Scientist: The target is a putative pterin-4-alpha-carbinolamine dehydratase: MPQDAKLSAEEIAHALEPLPGWEVKAGKLHKEYRFPDFSRAMGFMVTSAFAIEAMNHHPEWCNVYNRVTVELISHDVGGITRRDVRLAAKLEETAQKML

The starting design is an antibody Fv, numbered sequentially along each chain: VH: EVQLVQSGAEVKKPGASVKVSCKASGYTFTDDEIYWVRQAPGQGLEWIGEIYPDDGDTNFNEKFKSRATLTVDTSTSTAYLELSSLRSEDTAVYYCARGLLRKYWGQGTLVTVSS VL: DIQMTQSPSSLSASVGDRVTITCKASQNIGTAVAWFQQKPGKAPKGLIYSAKNLQSGVPSRFSGSGSGTDFTLTISSLQPEDFATYYCQQTRQKPRTFGQGTKVEIK

Here is the predicted structure of the unmutated complex.
Amino acid sequence: MPQDAKLSAEEIAHALEPLPGWEVKAGKLHKEYRFPDFSRAMGFMVTSAFAIEAMNHHPEWCNVYNRVTVELISHDVGGITRRDVRLAAKLEETAQKML
Amino acid sequence: EVQLVQSGAEVKKPGASVKVSCKASGYTFTDDEIYWVRQAPGQGLEWIGEIYPDDGDTNFNEKFKSRATLTVDTSTSTAYLELSSLRSEDTAVYYCARGLLRKYWGQGTLVTVSS
Amino acid sequence: DIQMTQSPSSLSASVGDRVTITCKASQNIGTAVAWFQQKPGKAPKGLIYSAKNLQSGVPSRFSGSGSGTDFTLTISSLQPEDFATYYCQQTRQKPRTFGQGTKVEIK
Repeated sequence: MPQDAKLSAEEIAHALEPLPGWEVKAGKLHKEYRFPDFSRAMGFMVTSAFAIEAMNHHPEWCNVYNRVTVELISHDVGGITRRDVRLAAKLEETAQKML
Repeated sequence: EVQLVQSGAEVKKPGASVKVSCKASGYTFTDDEIYWVRQAPGQGLEWIGEIYPDDGDTNFNEKFKSRATLTVDTSTSTAYLELSSLRSEDTAVYYCARGLLRKYWGQGTLVTVSS
Repeated sequence: DIQMTQSPSSLSASVGDRVTITCKASQNIGTAVAWFQQKPGKAPKGLIYSAKNLQSGVPSRFSGSGSGTDFTLTISSLQPEDFATYYCQQTRQKPRTFGQGTKVEIK
């Protein structure tokens, strides 16, 4: 299966257009979600796990109370790819249901 | 040089189907989604849907979901839009475009639906 | 679906004029707006992404602004090649809906 190409800075900026609050930080796509409470934060992570499993593309993420910090990178190419952007988009869809 | 070259004009009768092709070159076909947009004569632009060539995943405008099929052939770097159960209001120019940057568009394919 | 309403639907202007086209979204879409130029018989051409970012190769007389629900495309000094139809598109949600277009004509 061909690997996705590493995106350029301009390509990343364009790809983040529909993804509010997502930025490039330390070479990864980065966003911190803040939910109303812990239950919503946990619901976001558990619900998102189904899309993550289907894509076979996993975030580096953590949860503290109502916050979920997400970082996305494609380690096989050492950069940000279309897979990272697609996962960010699915996370946005799920988050909007829990915020 | 990135190019998207579409198949030629089609004339169809109501109730038939049409399949428009969009051959990509100048980039790795699986790196970017393909958008499909149409424009009826004298009208504005209407987003039909998109396809991700690497895994075939699609998203549709609900208006078209029951009649439109998007596919790709990665061996020929070609995307396809098939629209079934054609009606006269489906007469339009159909465009493909790369999703990222929305910089590269096909030349358009006129589909005319008339009895 | 998010509706995008452009105004005006058409306008007449002279070379050198400052032209302003507006686009209103039916709900808050942040800055997820693109602007396109289309000449008769041609495919659309991208001008602006993310409300205000000029695409490479687009002249600096084009600019975009706005966030939330109200967005503006401005041509600071209209040139002969700028007579065309302009479209906004929201890119926040699918379907990626377009405004109905604004035709810019020679006065």

Where do they meet?

Colleague: All structures and binding effects here are inferred by computation, not observed. VH CDR3 and VL cover a target helix bearing Glu10, Glu11, His14 and Glu17. Acidic residues in VH CDR1 and CDR2 face Arg82 and Arg86 on another helix, with the target's Asp4 nearby in its N-terminal loop.

Scientist: What does glutamate in place of VH Asp57 do?

Colleague: It is expected to help. This CDR2 aspartate forms a salt bridge with the target's Arg86, and glutamate pairs with both Arg86 and Lys90. The extra methylene may make it easier to span the two positive charges. This becomes the best design so far.

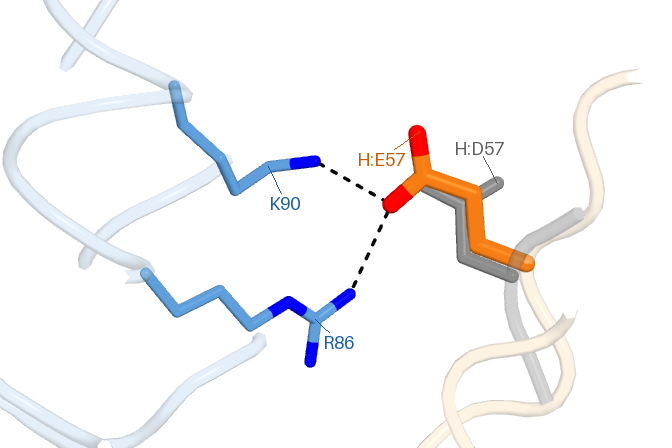
Glutamate (orange) replaces VH Asp57 (gray) near target Arg86 and Lys90 (blue), with the old binder laid onto the new pose. Dashes in these pictures mark polar contacts in a single prediction; the description keeps to bonds found in a majority of the models.

Scientist: And aspartate in place of VH Glu57, with tryptophan in place of VL Arg96?

Colleague: The modelled interaction gets weaker. Tryptophan in VL CDR3 rests against the target's Pro18, which arginine only grazes. Aspartate reaches both Arg86 and Lys90 this time, so reach alone cannot explain glutamate's advantage. The contacts don't account for the loss, and Glu57 stays.

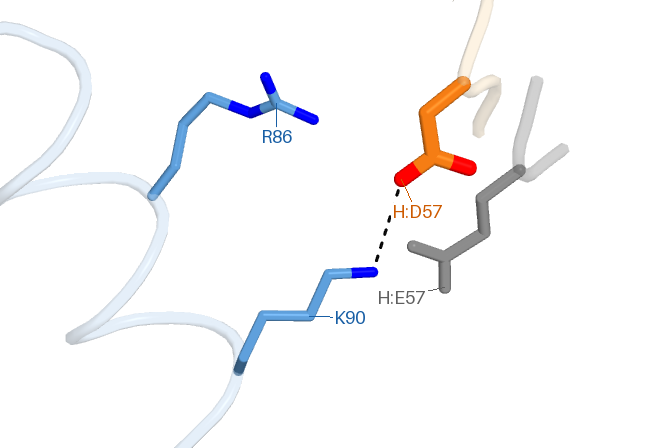
Aspartate replaces VH Glu57 near target Arg86 and Lys90.

Scientist: What about glutamate in place of VH Asp54, and asparagine in place of VL Gln55?

Colleague: That pair is expected to hurt. In VH CDR2, the salt bridge to the target's Arg86 gives way to faint contact with Arg83 and Arg86. In VL CDR2, glutamine brushes the target's Glu10 and His14, while the shorter asparagine reaches only Glu10. Either loss could matter.

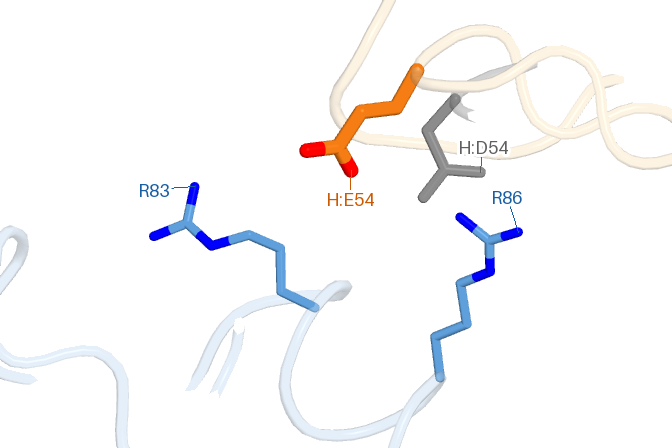
Glutamate replaces VH Asp54 near target Arg83 and Arg86.

Scientist: Suppose we put glutamate in place of VH Asp55 and asparagine in place of VL Ser50?

Colleague: The modelled interaction is about the same. VH position 55 loses its salt bridge to the target's Arg86, and VL position 50 loses its backbone hydrogen bond to Glu17. The pose also shifts, letting the VH Asp31 backbone bond to Arg82, which may partly compensate. Neither mutation is kept.

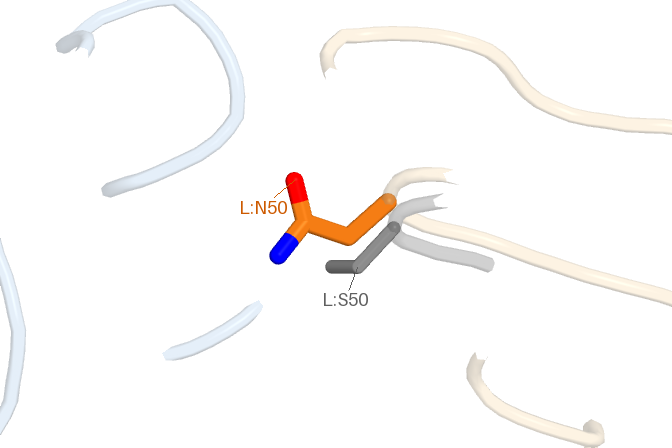
Asparagine replaces VL Ser50, with the old binder laid onto the new pose and no target residue close enough to draw.

Scientist: How about serine in place of VH Leu101, with arginine in place of VL Ala34?

Colleague: The modelled interaction gets stronger. Alanine in VL CDR1 hardly reaches the target's Glu17, whereas the long, positive arginine forms a salt bridge with it and a hydrogen bond to His14. Serine in VH CDR3 still touches His14 but gives up leucine's backbone bond to it and its contact with Glu11. Both mutations enter the best design so far.

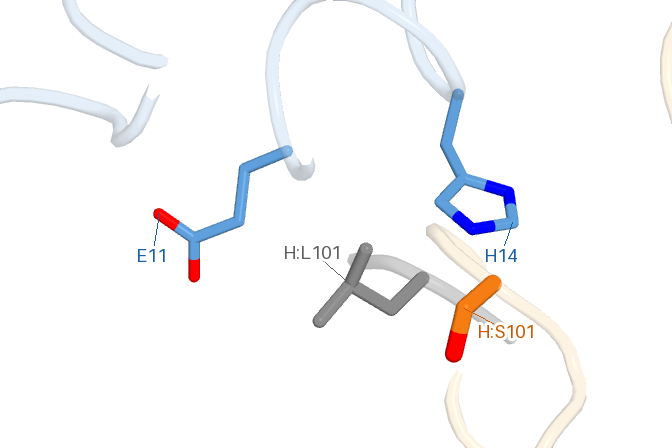
Serine replaces VH Leu101 near target Glu11 and His14.

Scientist: What happens with alanine in place of VL Arg34, on its own?

Colleague: It is expected to hurt. The bonds to the target's His14 and Glu17 disappear, since a methyl group offers neither reach nor charge. With Ser101 still present, this suggests that arginine contributes in this design, and it stays.

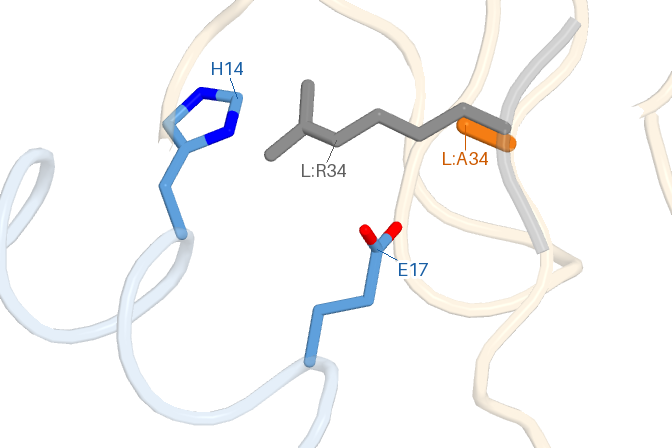
Alanine replaces VL Arg34 near target His14 and Glu17.

Scientist: And arginine in place of VL Lys94?

Colleague: Little change is expected. Either positive side chain at this CDR3 position forms a salt bridge with the target's Glu93, so they seem interchangeable. Lysine remains.

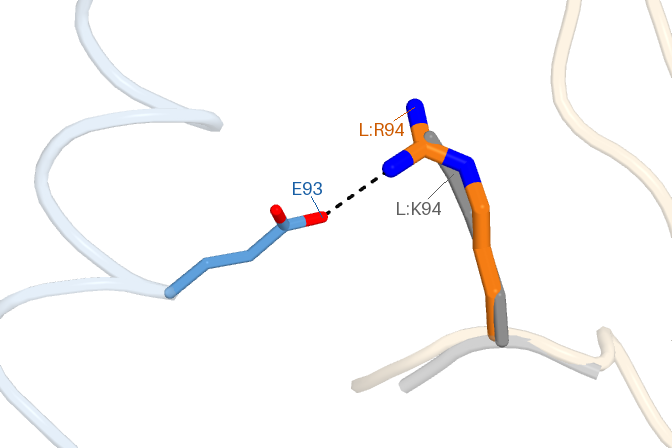
Arginine replaces VL Lys94 near target Glu93.

Scientist: What if glutamate in place of VH Asp54 comes with alanine in place of VL Arg34?

Colleague: The modelled interaction weakens. Here both acids at VH position 54 pair with the target's Arg82 and Arg86, and both sit near its negative Asp4. Alanine again forfeits the bonds to His14 and Glu17. That mutation alone is already unfavorable in this design, so it may account for the result.

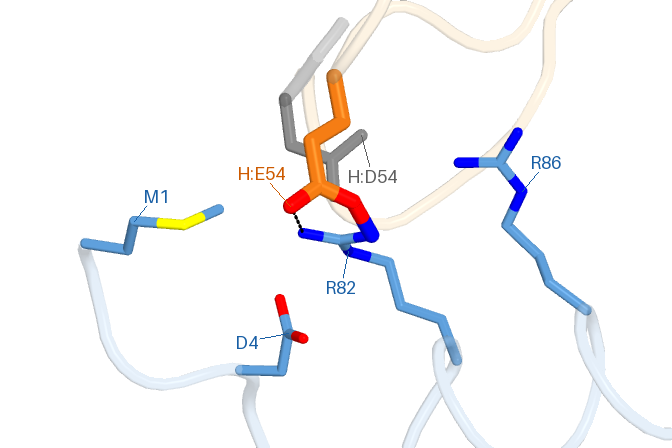
Glutamate replaces VH Asp54 near target Met1, Asp4, Arg82 and Arg86.

Scientist: What does aspartate in place of VL Ser56 do?

Colleague: It leaves the modelled interaction essentially level. This CDR2 serine skims the target's Glu10, and aspartate puts a like charge beside it. Any repulsion seems small, perhaps because water screens it. Serine is retained.

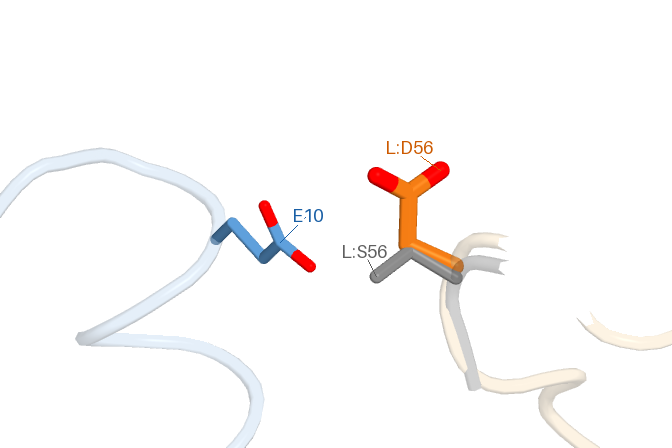
Aspartate replaces VL Ser56 near target Glu10.

Scientist: And histidine in place of VH Ser101?

Colleague: That is expected to make little difference. The ring lies against the target's Glu11 as well as His14, while serine meets only His14. The extra contact brings no evident benefit, so serine stays.

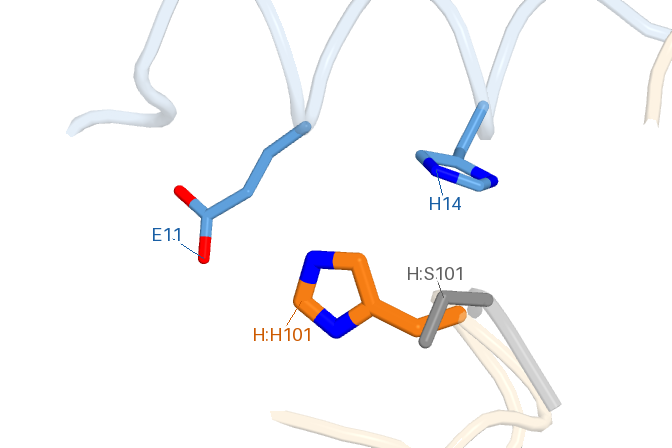
Histidine replaces VH Ser101 near target Glu11 and His14.

Scientist: What about serine in place of VH Asp31, plus phenylalanine in place of VH Asp54?

Colleague: Together they are expected to help. Both aspartates sit near the target's Asp4, and the mutations remove those like charges. Position 54 surrenders its salt bridges to Arg82 and Arg86, but the aromatic ring nestles against Met1, Pro2, Asp4 and Arg83. Serine in CDR1 makes only light contacts, while nearby VH Thr28 meets Asp4, and VH Thr30 touches Pro2 and bonds to the Gln3 backbone.

Less repulsion and a closer fit to the N-terminal loop plausibly outweigh the lost bridges, though neither mutation can be credited alone. This is now the best design so far.

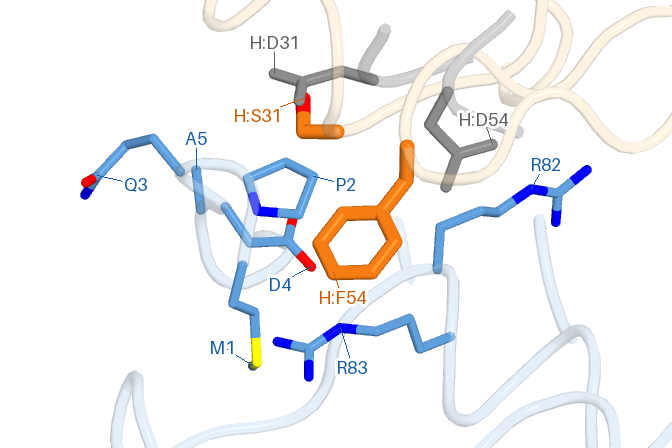
Phenylalanine replaces VH Asp54 and serine replaces VH Asp31, near target Met1 through Ala5, Arg82 and Arg83.

Scientist: Then what of glutamate in place of VH Ser31, and methionine in place of VH Phe54?

Colleague: The modelled interaction gets weaker. Methionine keeps contact with the target's Pro2 and Asp4 but misses Met1 and Arg83. Glutamate leans on Ala5, and VH Thr28 and Thr30 lose their hold on the loop. A flexible chain may support the loop less well than a flat ring, or the restored negative charge may be unwelcome.

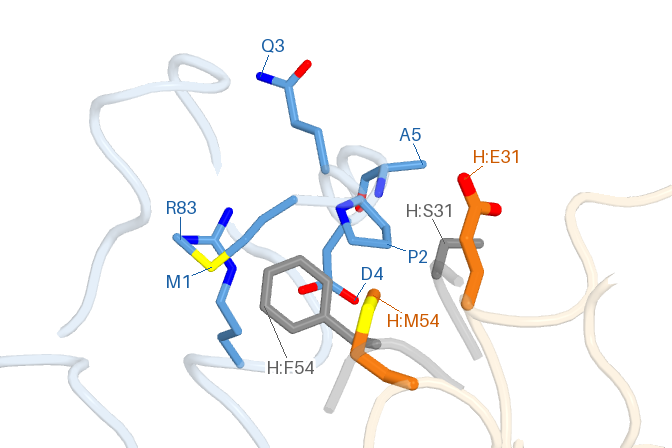
Methionine replaces VH Phe54 and glutamate replaces VH Ser31, near target Met1 through Ala5 and Arg83.

Scientist: How does a design fare with glutamate in place of VH Tyr35 and glutamine in place of VL Tyr49?

Colleague: That combination is expected to hurt. The VH CDR1 tyrosine lightly touches the target's Arg82, and glutamate finds no lasting partner despite its complementary charge. The VL framework tyrosine covers Ala13 and His14, while glutamine meets only His14. VH Arg102 also loses its salt bridge to Glu17. Either ring could be helping to shape the interface.

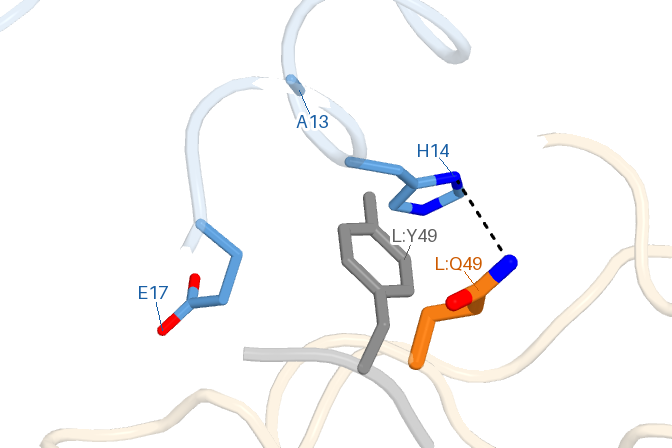
Glutamine replaces VL Tyr49 near target Ala13, His14 and Glu17.

Scientist: And serine in place of VL Arg34, with leucine in place of VL Tyr49?

Colleague: The modelled interaction becomes much weaker. Serine is too short to replace arginine's bonds to the target's His14 and Glu17, and leucine keeps His14 but loses Ala13. VH Ser101 and VL Gln55 also let go of His14. Removing two large side chains probably loosens the fit around this helix, though their shares can't be separated.

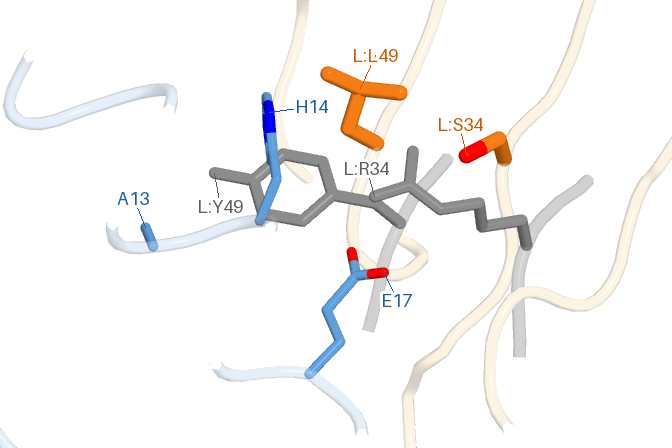
Leucine replaces VL Tyr49 and serine replaces VL Arg34, near target Ala13, His14 and Glu17.

Scientist: What does arginine in place of VL Lys94 do in the current design?

Colleague: Again, no real change is expected. Lysine now has no consistent target partner. Arginine pairs with the target's Glu93 but also approaches its positive Arg86, and two salt bridges from VH disappear. Gains and losses may cancel, and lysine stays.

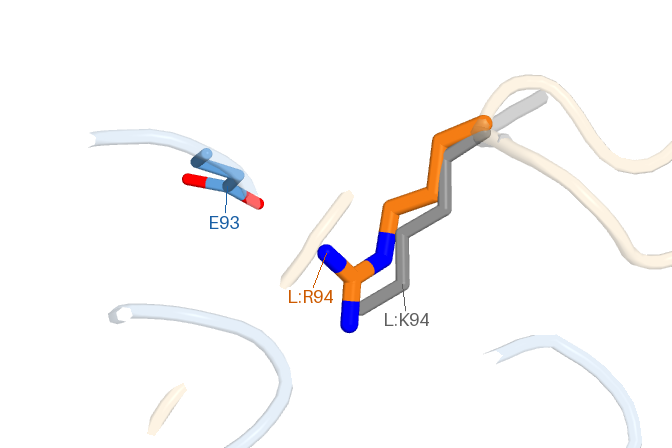
Arginine replaces VL Lys94 near target Glu93.

Scientist: What about glutamine in place of VH Tyr52?

Colleague: It is expected to hurt. This CDR2 tyrosine lies along the target's Arg82, Arg83 and Arg86 and hydrogen-bonds to the Arg83 backbone. Glutamine only brushes Arg82. VH Glu33 and Glu50 lose their salt bridges to Arg86, although VH Asp55 gains one. Aromatic rings suit arginine side chains, and this one may also position Arg86 for its partners.

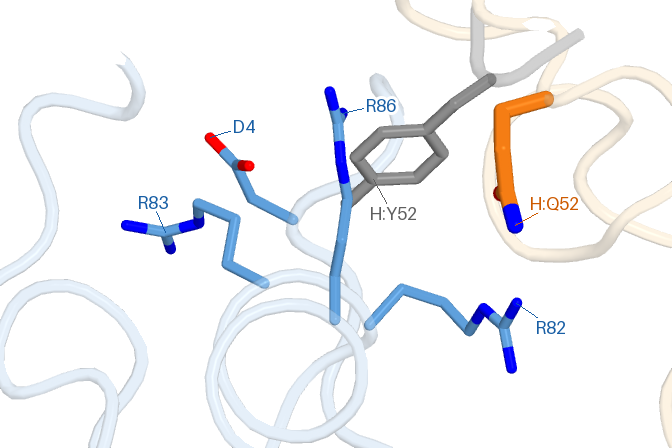
Glutamine replaces VH Tyr52 near target Asp4, Arg82, Arg83 and Arg86.

Scientist: And alanine in place of VL Arg34, now that VH carries Ser31 and Phe54?

Colleague: This time the modelled interaction holds about steady. Arginine's bonds to the target's His14 and Glu17 vanish, while VH Leu100 gains a backbone bond to His14 and VH Ser101 meets Glu11. Those contacts, or the fit at the N-terminal loop, may cushion the loss. Arginine is kept, but its value appears to depend on the rest of the design.

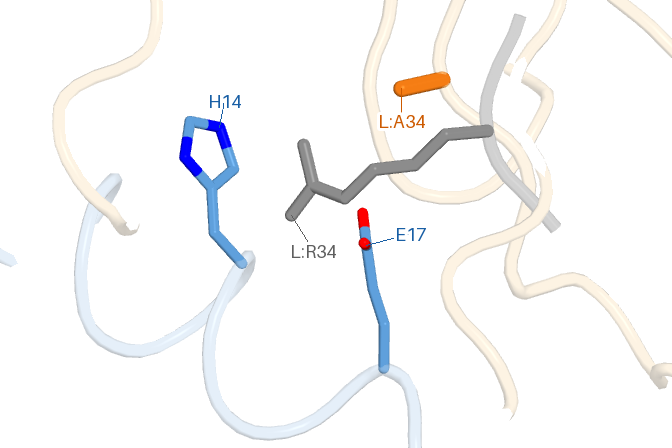
Alanine replaces VL Arg34 near target His14 and Glu17.

Scientist: What happens with arginine in place of VH Tyr52?

Colleague: That is expected to hurt badly. Arginine touches the target's Arg86, setting positive against positive, and loses tyrosine's contacts with Arg82 and Arg83. VH Glu33 drops its bridge to Arg86, and VH Thr28 and Thr30 lose contacts with the N-terminal loop. Repulsion on top of losing the ring would explain why it fares worse than glutamine.

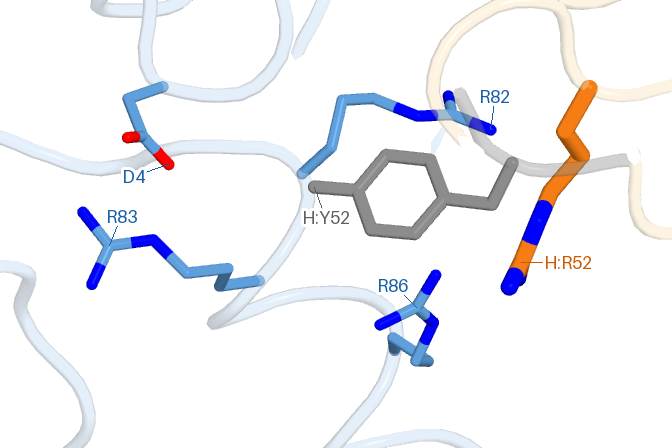
Arginine replaces VH Tyr52 near target Asp4, Arg82, Arg83 and Arg86.

Scientist: Which design is best overall?

Colleague: The one with VH Ser31, Phe54, Glu57 and Ser101, plus VL Arg34. Its modelled interaction is far stronger than the starting design's, and the interface is confidently predicted. Its sequence is: VH: EVQLVQSGAEVKKPGASVKVSCKASGYTFTSDEIYWVRQAPGQGLEWIGEIYPFDGETNFNEKFKSRATLTVDTSTSTAYLELSSLRSEDTAVYYCARGLSRKYWGQGTLVTVSS VL: DIQMTQSPSSLSASVGDRVTITCKASQNIGTAVRWFQQKPGKAPKGLIYSAKNLQSGVPSRFSGSGSGTDFTLTISSLQPEDFATYYCQQTRQKPRTFGQGTKVEIK

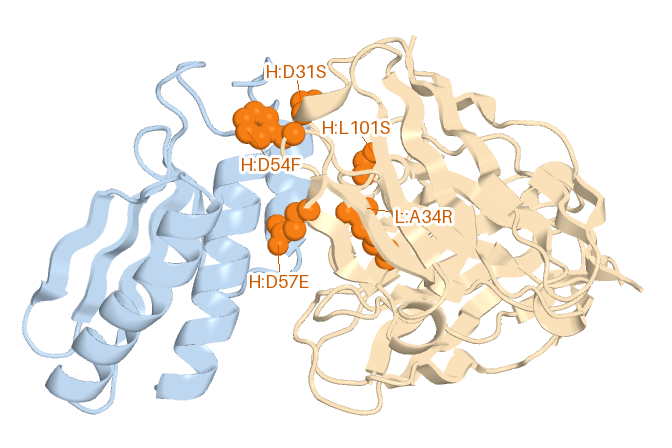
The final complex, with the target pale blue, the binder pale orange and side chains that differ from the start as orange spheres.

Scientist: So what does this target want from a binder?

Colleague: At its basic helix, the predictions favor an aromatic ring among acids: VH Tyr52 against Arg82, Arg83 and Arg86, VH Glu33 and Glu50 pairing with Arg86, and VH Glu57 spanning Arg86 and Lys90. At its N-terminal loop, they favor uncharged residues, with aromatic VH Phe54 and small VH Ser31 as a pair, supported by VH Thr28 and Thr30.

Along the helix bearing His14, the favored design has VL Tyr49 and VH Leu100 supplying close contact, VH Arg98 pairing with Glu11, and VH Arg102 and VL Arg34 pairing with Glu17. VH position 101 and VL positions 56 and 94 tolerate the alternatives tried.

The predictions argue against replacing VH Tyr52, especially with a positive charge, against crowding acids around the target's Asp4, and against shrinking VL Arg34 and Tyr49 together.